# Reading a nanobody interface, one swap at a time

Target, flavin reductase from Micromonospora sp. NBC_01796 (possibly one domain of it): MRPTWRCRVCAADWPCGPARLALLAEFHRNRVALCLYLSAQYVRALEDLAEYAPNAPRENLYNRFIAWPPVPRR

Starting binder, a nanobody, with each chain numbered sequentially from its first residue: QVQLVESGGGLVQAGGSLRLSCAASGSSSIPDVTGWYRQAPGKQRDFLAVISRKGVAFYADSVKGRFTISRDNAKNTAYLQMNSLKVEDTAVYYCAAQLSLGDTKPYWGQGTQVTVSS

Here is the predicted structure of the unmutated complex.
């Protein structure tokens, strides 16, 4: 994953579809721990971007890392 | 083993400010990531802010502009500066830390109560 943040299996941007499903399963009923884990990966991705790709757009990283988990209800 | 201890909570009037501290002890290792969360009665814990070892920070939209997370690596302490406090900010505030990037089980503090009165 680091520093490219791509899935080692499908080469899509991490978290890919399968990784998102695995994370939701691992953190079942523990959205607080999931949020901490994802926010940790997000700030690490921001650090890697600043070091290795400083001109890359950052707004897509928020949706990619933080905003994707579904609301627990409806 | 790392222990996290929050401090700085208390009673404050709306519009006021508080600074929370999260001291890590019991290890010479600086946490890779430290974050702040809060839990109001009857609600789940909400994310507020997170900061990396290198000082890169991210904030929830609900507190952006009012709250500032910082850290002092020499003291192994993270801070949450809370300004323009509102009654809805009343909650128990928790810090959390991950010692390494691969960990999925964070360390949590015991929490500190913040009460904002009108």
């Amino acid at each position: 994953m680091r520093p490219t943040w791509r899935c080692r299996v499908c080469a899509a941007d991490w978290p890919c579809g399968p990784a998102r499903l695995a994370l939701l399963a691992e953190f079942h009923r523990n959205r607080v721990a999931l949020c901490l884990y994802l926010s940790a990966q997000y700030v690490r991705a921001l650090e890697d971007l600043a070091e290795y790709a400083p001109n890359a757009p950052r707004e897509n990283l928020y949706n990619r890392f933080i905003a994707w988990p579904p609301v627990p209800r409806r | 083993q790392v222990q996290l201890v929050e401090s700085g909570g208390g009673l404050v009037q709306a519009g006021g400010s508080l600074r929370l501290s999260c001291a890590a002890s019991g290890s010479s290792s600086i946490p890779d990531v430290t974050g702040w969360y809060r839990q109001a009665p009857g609600k789940q814990r909400d994310f507020l802010a997170v900061i990396s070892r290198k000082g890169v920070a991210f904030y929830a939209d609900s507190v952006k502009g009012r709250f500032t997370i910082s850290r002092d690596n020499a003291k192994n302490t993270a801070y949450l500066q809370m300004n323009s406090l509102k009654v809805e900010d009343t909650a128990v505030y928790y810090c959390a830390a991950q010692l390494s990037l691969g960990d999925t089980k964070p360390y949590w503090g015991q929490g500190t109560q913040v009460t904002v009165s009108s």

Every structure and every binding outcome below is computed by a model, not measured.

## 1. S52N + L101T + T104R

What happens when the starting design takes an asparagine in CDR2 (S52N) and a threonine and an arginine in CDR3 (L101T, T104R)?

Result: predicted binding is weaker, so the start remains the running best. Binder S52 had a hydrogen bond to target E47 and touched V43; L101 lay against target R2 and R44; T104 bonded to E26 and touched F27 and Y37. The model places none of the three replacements with confidence. Threonine is smaller and less greasy than leucine, which may contribute, but the trio can't be separated.

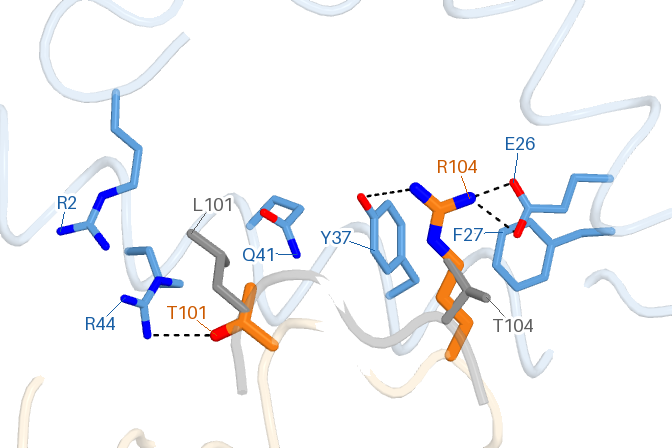
Close-up of L101T and T104R, with old side chains gray, new ones orange, and target residues R2, E26, F27, Y37, Q41 and R44 blue. The close-ups each come from a single predicted structure, whose polar contacts are dashed; a bond that most other predictions lack is treated as absent in the text.

## 2. K54Y + F58V

Both swaps fall in CDR2: a lysine becomes tyrosine and a phenylalanine becomes valine. How does the interface respond?

Result: the predicted effect is negative, and the start stays in place. Binder K54 rested on target E47, while F58 sat among target Y42, Y62 and I66. Neither new side chain gets a reliable position. A likely reason is that the pair gives up both a positive charge beside an acid and a large aromatic ring among greasy neighbors, though the trial can't say which loss matters more.

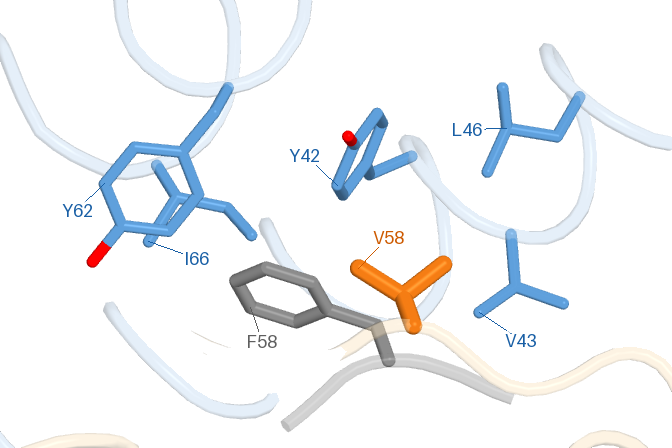
Close-up of F58V, with target residues Y42, V43, L46, Y62 and I66.

## 3. P106F

Late in CDR3, proline 106 touches target L36. What does a phenylalanine do there?

Result: predicted binding is much stronger, and P106F is carried forward in the new running best. F106 keeps the contact with target L36 and adds one with target Y37. Nearby, binder F47 now reaches L36, and V50 and V56 both reach V43. There is a price: binder Y37 loses its hydrogen bond to the backbone of target L36 and its packing there, and A96 loses L36 too. The larger aromatic surface plausibly outweighs those losses.

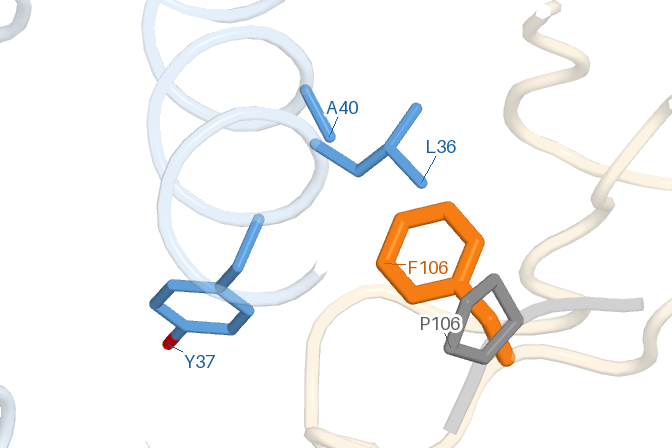
Close-up of P106F, with target residues L36, Y37 and A40.

## 4. D103G

Aspartate 103 is also in CDR3. Does removing its whole side chain, charge included, change anything?

Result: predicted binding is essentially unchanged, so D103 stays. Before and after the swap, this position only grazes target Y37. Elsewhere, S52 picks up packing on target E47 and the backbone of K54 gains a hydrogen bond to it, with no visible benefit overall. A side chain that does so little at the interface probably has little to lose.

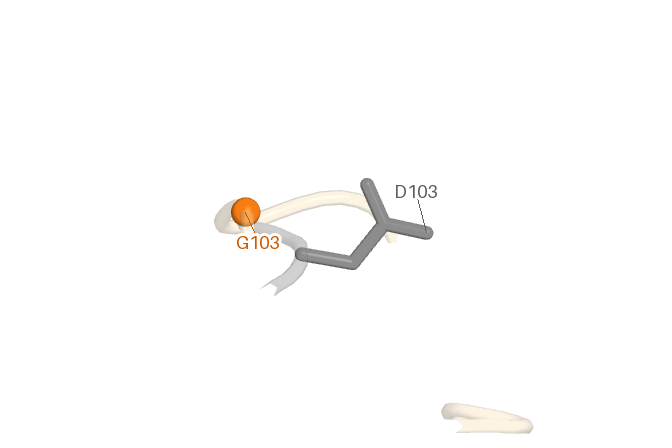
Close-up of D103G, where no target residue is close enough to be drawn.

## 5. V56H + Q98L + L101R

This variant puts a histidine in CDR2 and a leucine and an arginine in CDR3. What do the three do together?

Result: predicted binding is stronger, and all three join the running best. H56 keeps target L46 and E47 but drops V43. L98 packs on target R44, where Q98 had only loose contacts. R101 still lies against R2, forms a salt bridge with target D48, and makes backbone hydrogen bonds to R2 and R44. Binder D32 also gains a salt bridge with R2, while T104 loses E26 and W108 loses A33. The new charge pair with D48 may help, even with R101 sitting near the like-charged R2, but no single swap can claim the gain.

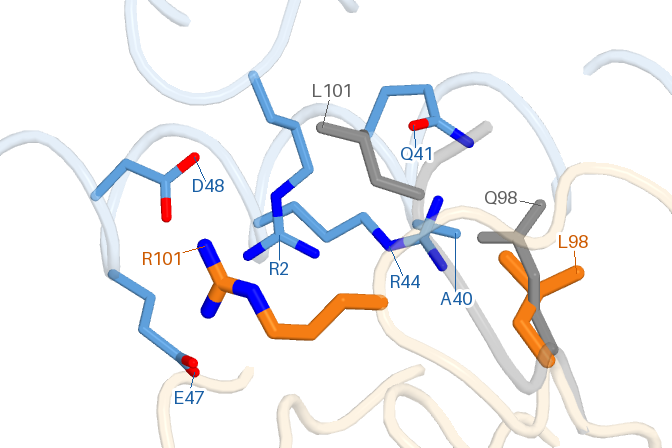
Close-up of Q98L and L101R, the old binder laid onto the new pose, with target residues R2, A40, Q41, R44, E47 and D48.

## 6. F58W + D103G

CDR2 position 58 now takes a still larger aromatic, tryptophan, alongside the D103G swap in CDR3. Is there room for it?

Result: predicted binding is much weaker, and the running best stands. F58 packs on target S39, Y42, Y62 and I66, and D103 now has a backbone hydrogen bond to R44; the model is unsure of both replacements. D103G alone was neutral in an earlier background, so suspicion falls on the tryptophan, which may be too big for this spot. That remains an inference.

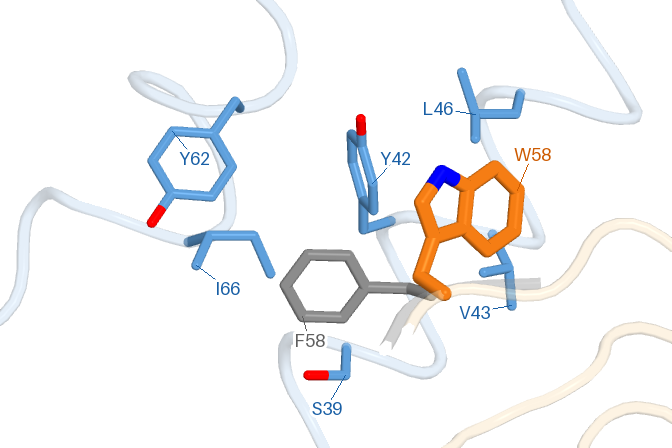
Close-up of F58W, the variant laid onto the earlier design's pose, with target residues S39, Y42, V43, L46, Y62 and I66.

## 7. H56W + A57T

Two neighbors in CDR2 change: histidine 56 to tryptophan and alanine 57 to threonine. What should a broad aromatic do here?

Result: the pair is predicted to stabilize the complex, and both swaps enter the running best. W56 keeps H56's contacts with target L46 and E47 and adds A50. Position 57 only brushes target V43, before and after. The extra nonpolar surface of tryptophan is a reasonable explanation, although the threonine's share is untested.

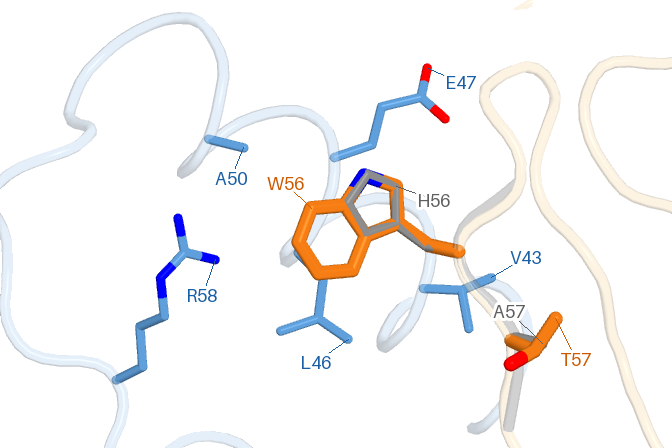
Close-up of H56W and A57T, with target residues V43, L46, E47, A50 and R58.

## 8. K54E + S100T + T104L

What if lysine 54 in CDR2 reverses its charge, while CDR3 takes a threonine at 100 and a leucine at 104?

Result: predicted binding is far weaker, and nothing is kept. K54 had been busy, with a salt bridge to target E51 and both packing and a backbone hydrogen bond on E47. S100 contributed a backbone hydrogen bond to R44, and T104 merely grazed target Y37. All three new residues lack a trustworthy placement. Glutamate would face two target acids with the same charge, a probable cause, though its companions may add to the damage.

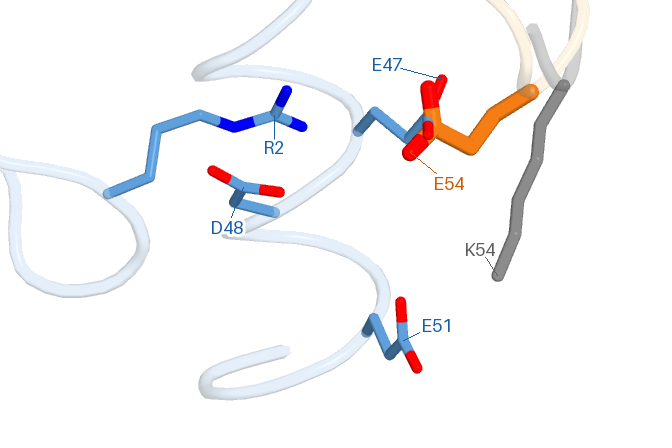
Close-up of K54E, the variant laid onto the earlier design's pose, with target residues R2, E47, D48 and E51.

## 9. A96F

Alanine 96, early in CDR3, lies near target L36. Does filling the space with phenylalanine pay off?

Result: there is hardly any predicted change, so A96 is retained. F96 does pack on target L36, which A96 only skimmed. Binder Y37 also gains L36 but gives up V32, and S52 gains packing on E47. These contacts look favorable, yet they don't translate into a predicted gain.

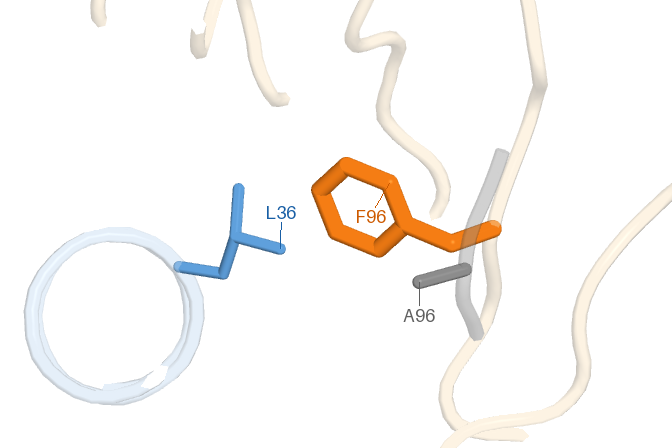
Close-up of A96F, with target residue L36.

## 10. V50S + L98V + G102S

Here a CDR2 valine becomes serine, and in CDR3 a leucine shrinks to valine while a glycine becomes serine. How well does the interface cope?

Result: the predicted effect is strongly negative, and the running best is unchanged. V50 packs on target S39 and V43, L98 packs on R44, and G102 lightly touches R44. None of the replacements is confidently placed. Two of the swaps trim nonpolar surface, which may be what hurts, but their effects can't be divided.

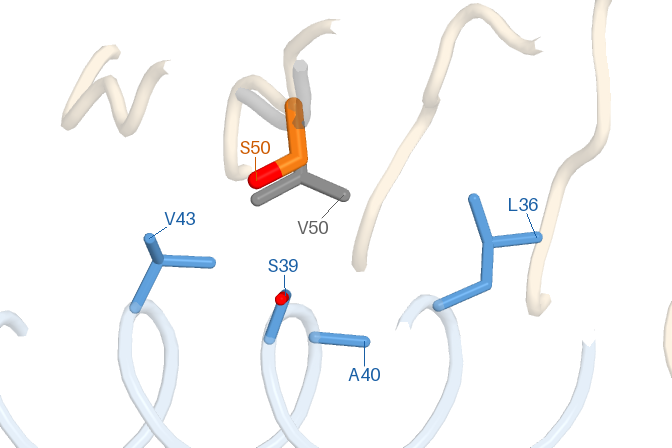
Close-up of V50S, the variant laid onto the earlier design's pose, with target residues L36, S39, A40 and V43.

## 11. D32W + W56V

Aspartate 32 in CDR1 becomes tryptophan, and tryptophan 56 in CDR2 becomes valine. What follows?

Result: the pair is predicted to destabilize the complex severely, so both originals stay. D32 forms salt bridges with target R2 and R44, despite the nearby acid E47. W56 covers L46, E47 and A50. The model can't settle either new side chain. Tryptophan has no negative charge to offer the two arginines, and valine is much smaller than the residue it replaces; either could be to blame.

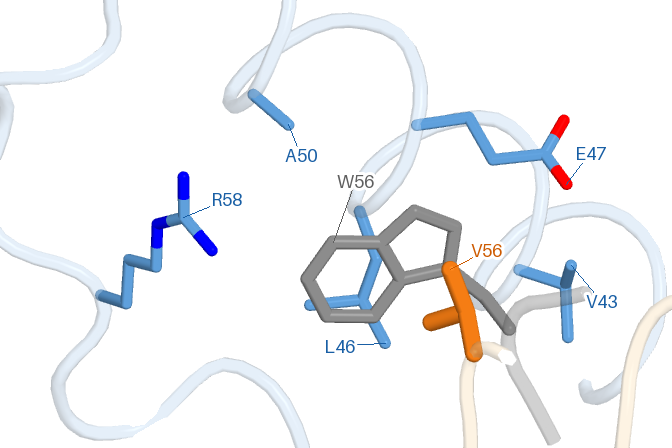
Close-up of W56V, with target residues V43, L46, E47, A50 and R58.

## 12. L98W

Leucine 98 in CDR3 packs on target R44. What does a single swap to tryptophan do?

Result: predicted binding is much weaker, and L98 remains. Surprisingly, W98 touches more of the target: L36, Y37 and A40 as well as R44. Binder Y37 gains L36 too. Meanwhile, R101 loses its backbone hydrogen bond to R44, F106 loses target Y37, and W108 loses L36. Perhaps the bulky ring displaces useful neighbors, but the contacts don't fully account for so large a drop.

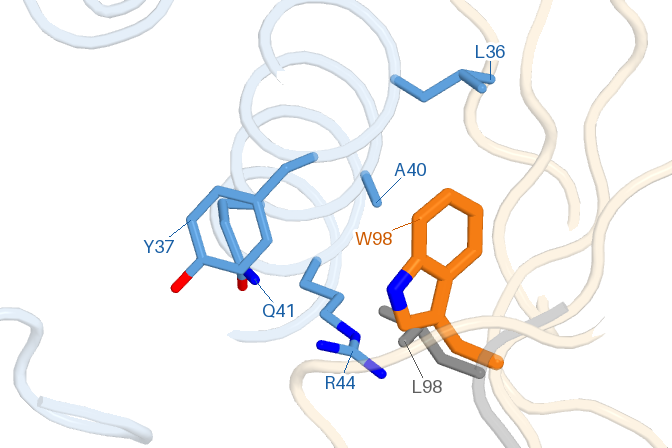
Close-up of L98W, with target residues L36, Y37, A40, Q41 and R44.

## 13. R53E + S100E + G102M

This variant adds two glutamates, at 53 in CDR2 and 100 in CDR3, plus a methionine at 102 in CDR3. Where does that leave the complex?

Result: predicted binding is weaker, and the running best holds. R53 had only a light touch on target E47; E53 places a like charge near it, a plausible source of trouble. Position 100 keeps its backbone hydrogen bond to R44. M102 makes only faint contact with target Y37 and R44, so it gains little.

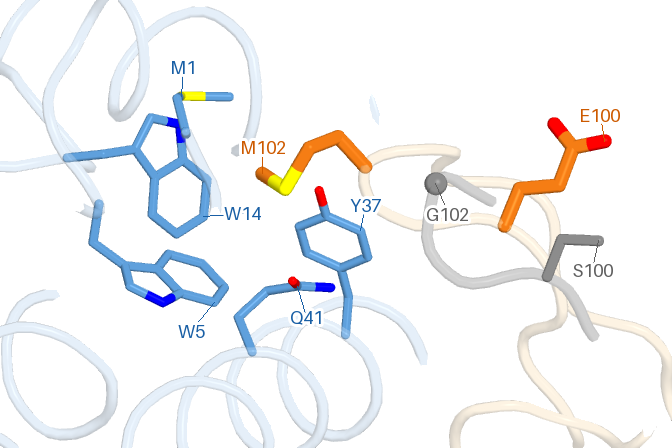
Close-up of S100E and G102M, the old binder laid onto the new pose, with target residues M1, W5, W14, Y37 and Q41.

## 14. K54N

Position 54 in CDR2 changes alone this time, from lysine to asparagine. Can a neutral polar residue stand in?

Result: predicted binding falls sharply, and K54 is kept. The lysine's salt bridge with target E51, its packing on E47 and its backbone hydrogen bond there have no confident counterpart in the variant. Asparagine is shorter and uncharged, so it can't replace the salt bridge, the likeliest reason for the loss.

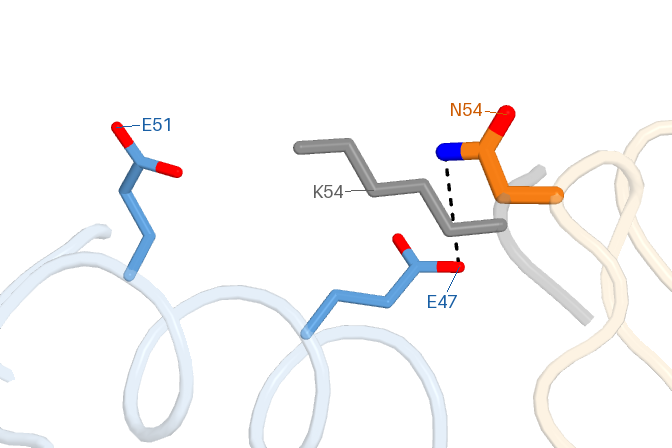
Close-up of K54N, with target residues E47 and E51.

## 15. S52P

Serine 52, in CDR2, becomes proline with nothing else altered. Does so small a residue matter?

Result: the swap is predicted to destabilize the complex by a wide margin, so S52 stays. Serine packs on target V43 and hydrogen-bonds to E47, whereas P52 has no dependable pose. Proline's side chain can't form a hydrogen bond, which probably explains at least part of the drop.

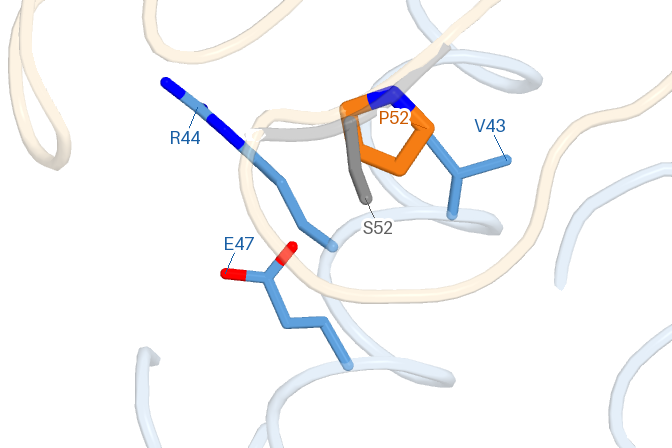
Close-up of S52P, the variant laid onto the earlier design's pose, with target residues V43, R44 and E47.

## 16. D32N + T57H

In CDR1, aspartate 32 becomes the similarly sized but neutral asparagine; in CDR2, threonine 57 becomes histidine. Is shape enough?

Result: predicted binding is much weaker, and neither swap is adopted. D32 holds salt bridges to target R2 and R44, while T57 barely meets V43. Both new residues are placed without confidence. Losing the negative charge is the more obvious suspect, but histidine's part is unresolved.

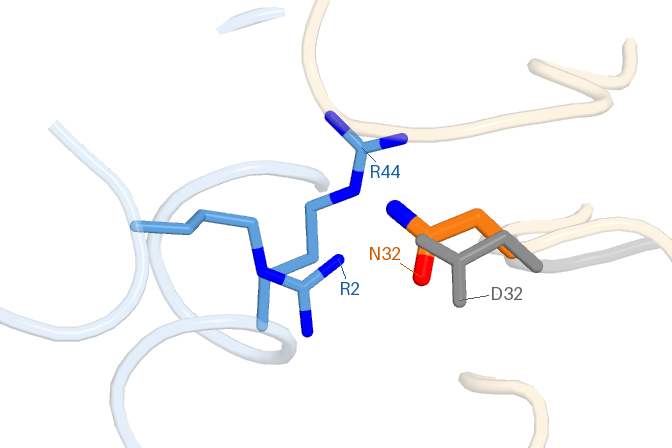
Close-up of D32N, the variant laid onto the earlier design's pose, with target residues R2 and R44.

## 17. V50I + R101Y + F106I

One CDR2 swap, valine to isoleucine, joins two in CDR3: arginine 101 to tyrosine and phenylalanine 106 to isoleucine. What is the combined effect?

Result: the predicted effect is strongly negative, and the running best survives intact. V50 packs on target S39 and V43; R101 pairs with D48 and has backbone hydrogen bonds to R2 and R44; F106 packs on L36 and Y37. The model finds no firm position for the replacements. The variant loses a positive charge and an aromatic ring, either of which may matter.

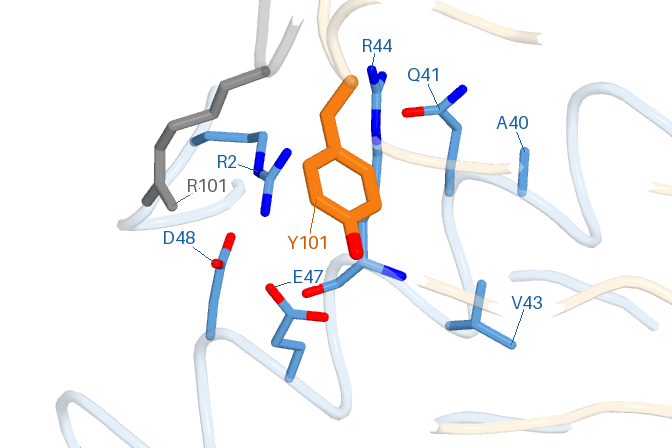
Close-up of R101Y, the variant laid onto the earlier design's pose, with target residues R2, A40, Q41, V43, R44, E47 and D48.

## 18. R53W + L98M + F106Y

Tryptophan enters CDR2 at 53, while CDR3 takes methionine at 98 and tyrosine at 106. Do these fairly conservative CDR3 changes pass?

Result: predicted binding is far weaker, and all three are dropped. R53 only skims target E47, L98 packs on R44, and F106 packs on L36 and Y37. With every new side chain uncertainly placed, the contacts don't reveal which swap does the harm.

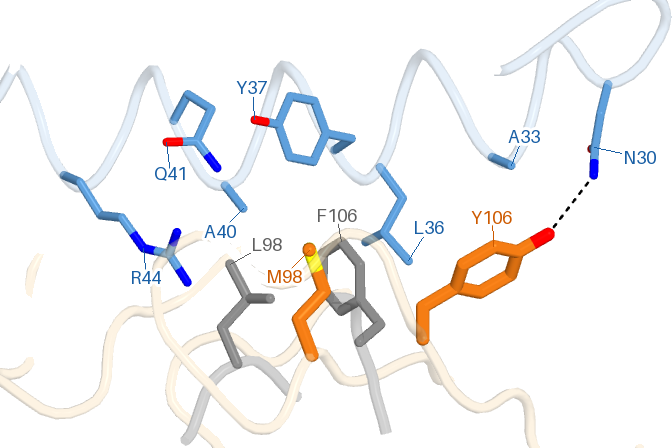
Close-up of L98M and F106Y, with target residues N30, A33, L36, Y37, A40, Q41 and R44.

## The overall best

The last running best is the overall best: the start plus V56W, A57T, Q98L, L101R and P106F. Its predicted binding is far stronger than the start's, and the model is moderately confident in its interface.

Final design: QVQLVESGGGLVQAGGSLRLSCAASGSSSIPDVTGWYRQAPGKQRDFLAVISRKGWTFYADSVKGRFTISRDNAKNTAYLQMNSLKVEDTAVYYCAALLSRGDTKFYWGQGTQVTVSS

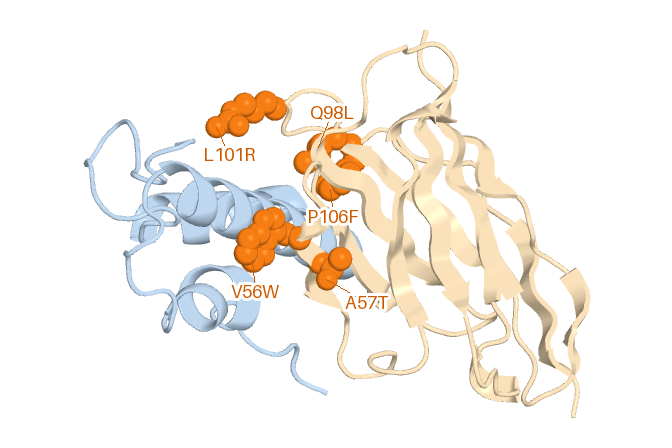
The whole final complex, target pale blue and binder pale orange, with side chains that differ from the start as orange spheres.

## What this target wants from a binder

The predictions favor a binder that matches charge and greasy surface at the same time. In CDR2, position 54 wants a positive charge facing target E47 and E51: asparagine fails there alone, and tyrosine and glutamate fail in combinations. Position 52 favors serine, which bonds to E47; proline is the clearest thing to avoid. In CDR1, a negative charge at 32 suits target R2 and R44, though both replacements were tested with partners.

For nonpolar contact, phenylalanine at 106 has the strongest support, since it brought a large predicted gain by itself against target L36 and Y37. Phenylalanine at 58, tryptophan at 56 and valine at 50 also look well matched to their surroundings, but the evidence comes from combined swaps. Leucine at 98 is favored over tryptophan, which did badly alone despite touching more of the target. Arginine at 101, paired with D48, arrived in a successful trio, so its own contribution is open.

Positions 96 and 103 look tolerant: A96F and D103G each changed little alone. The broader lesson is to keep the charge pairs, fill greasy spots with side chains that fit, and not to assume that more contact means better predicted binding.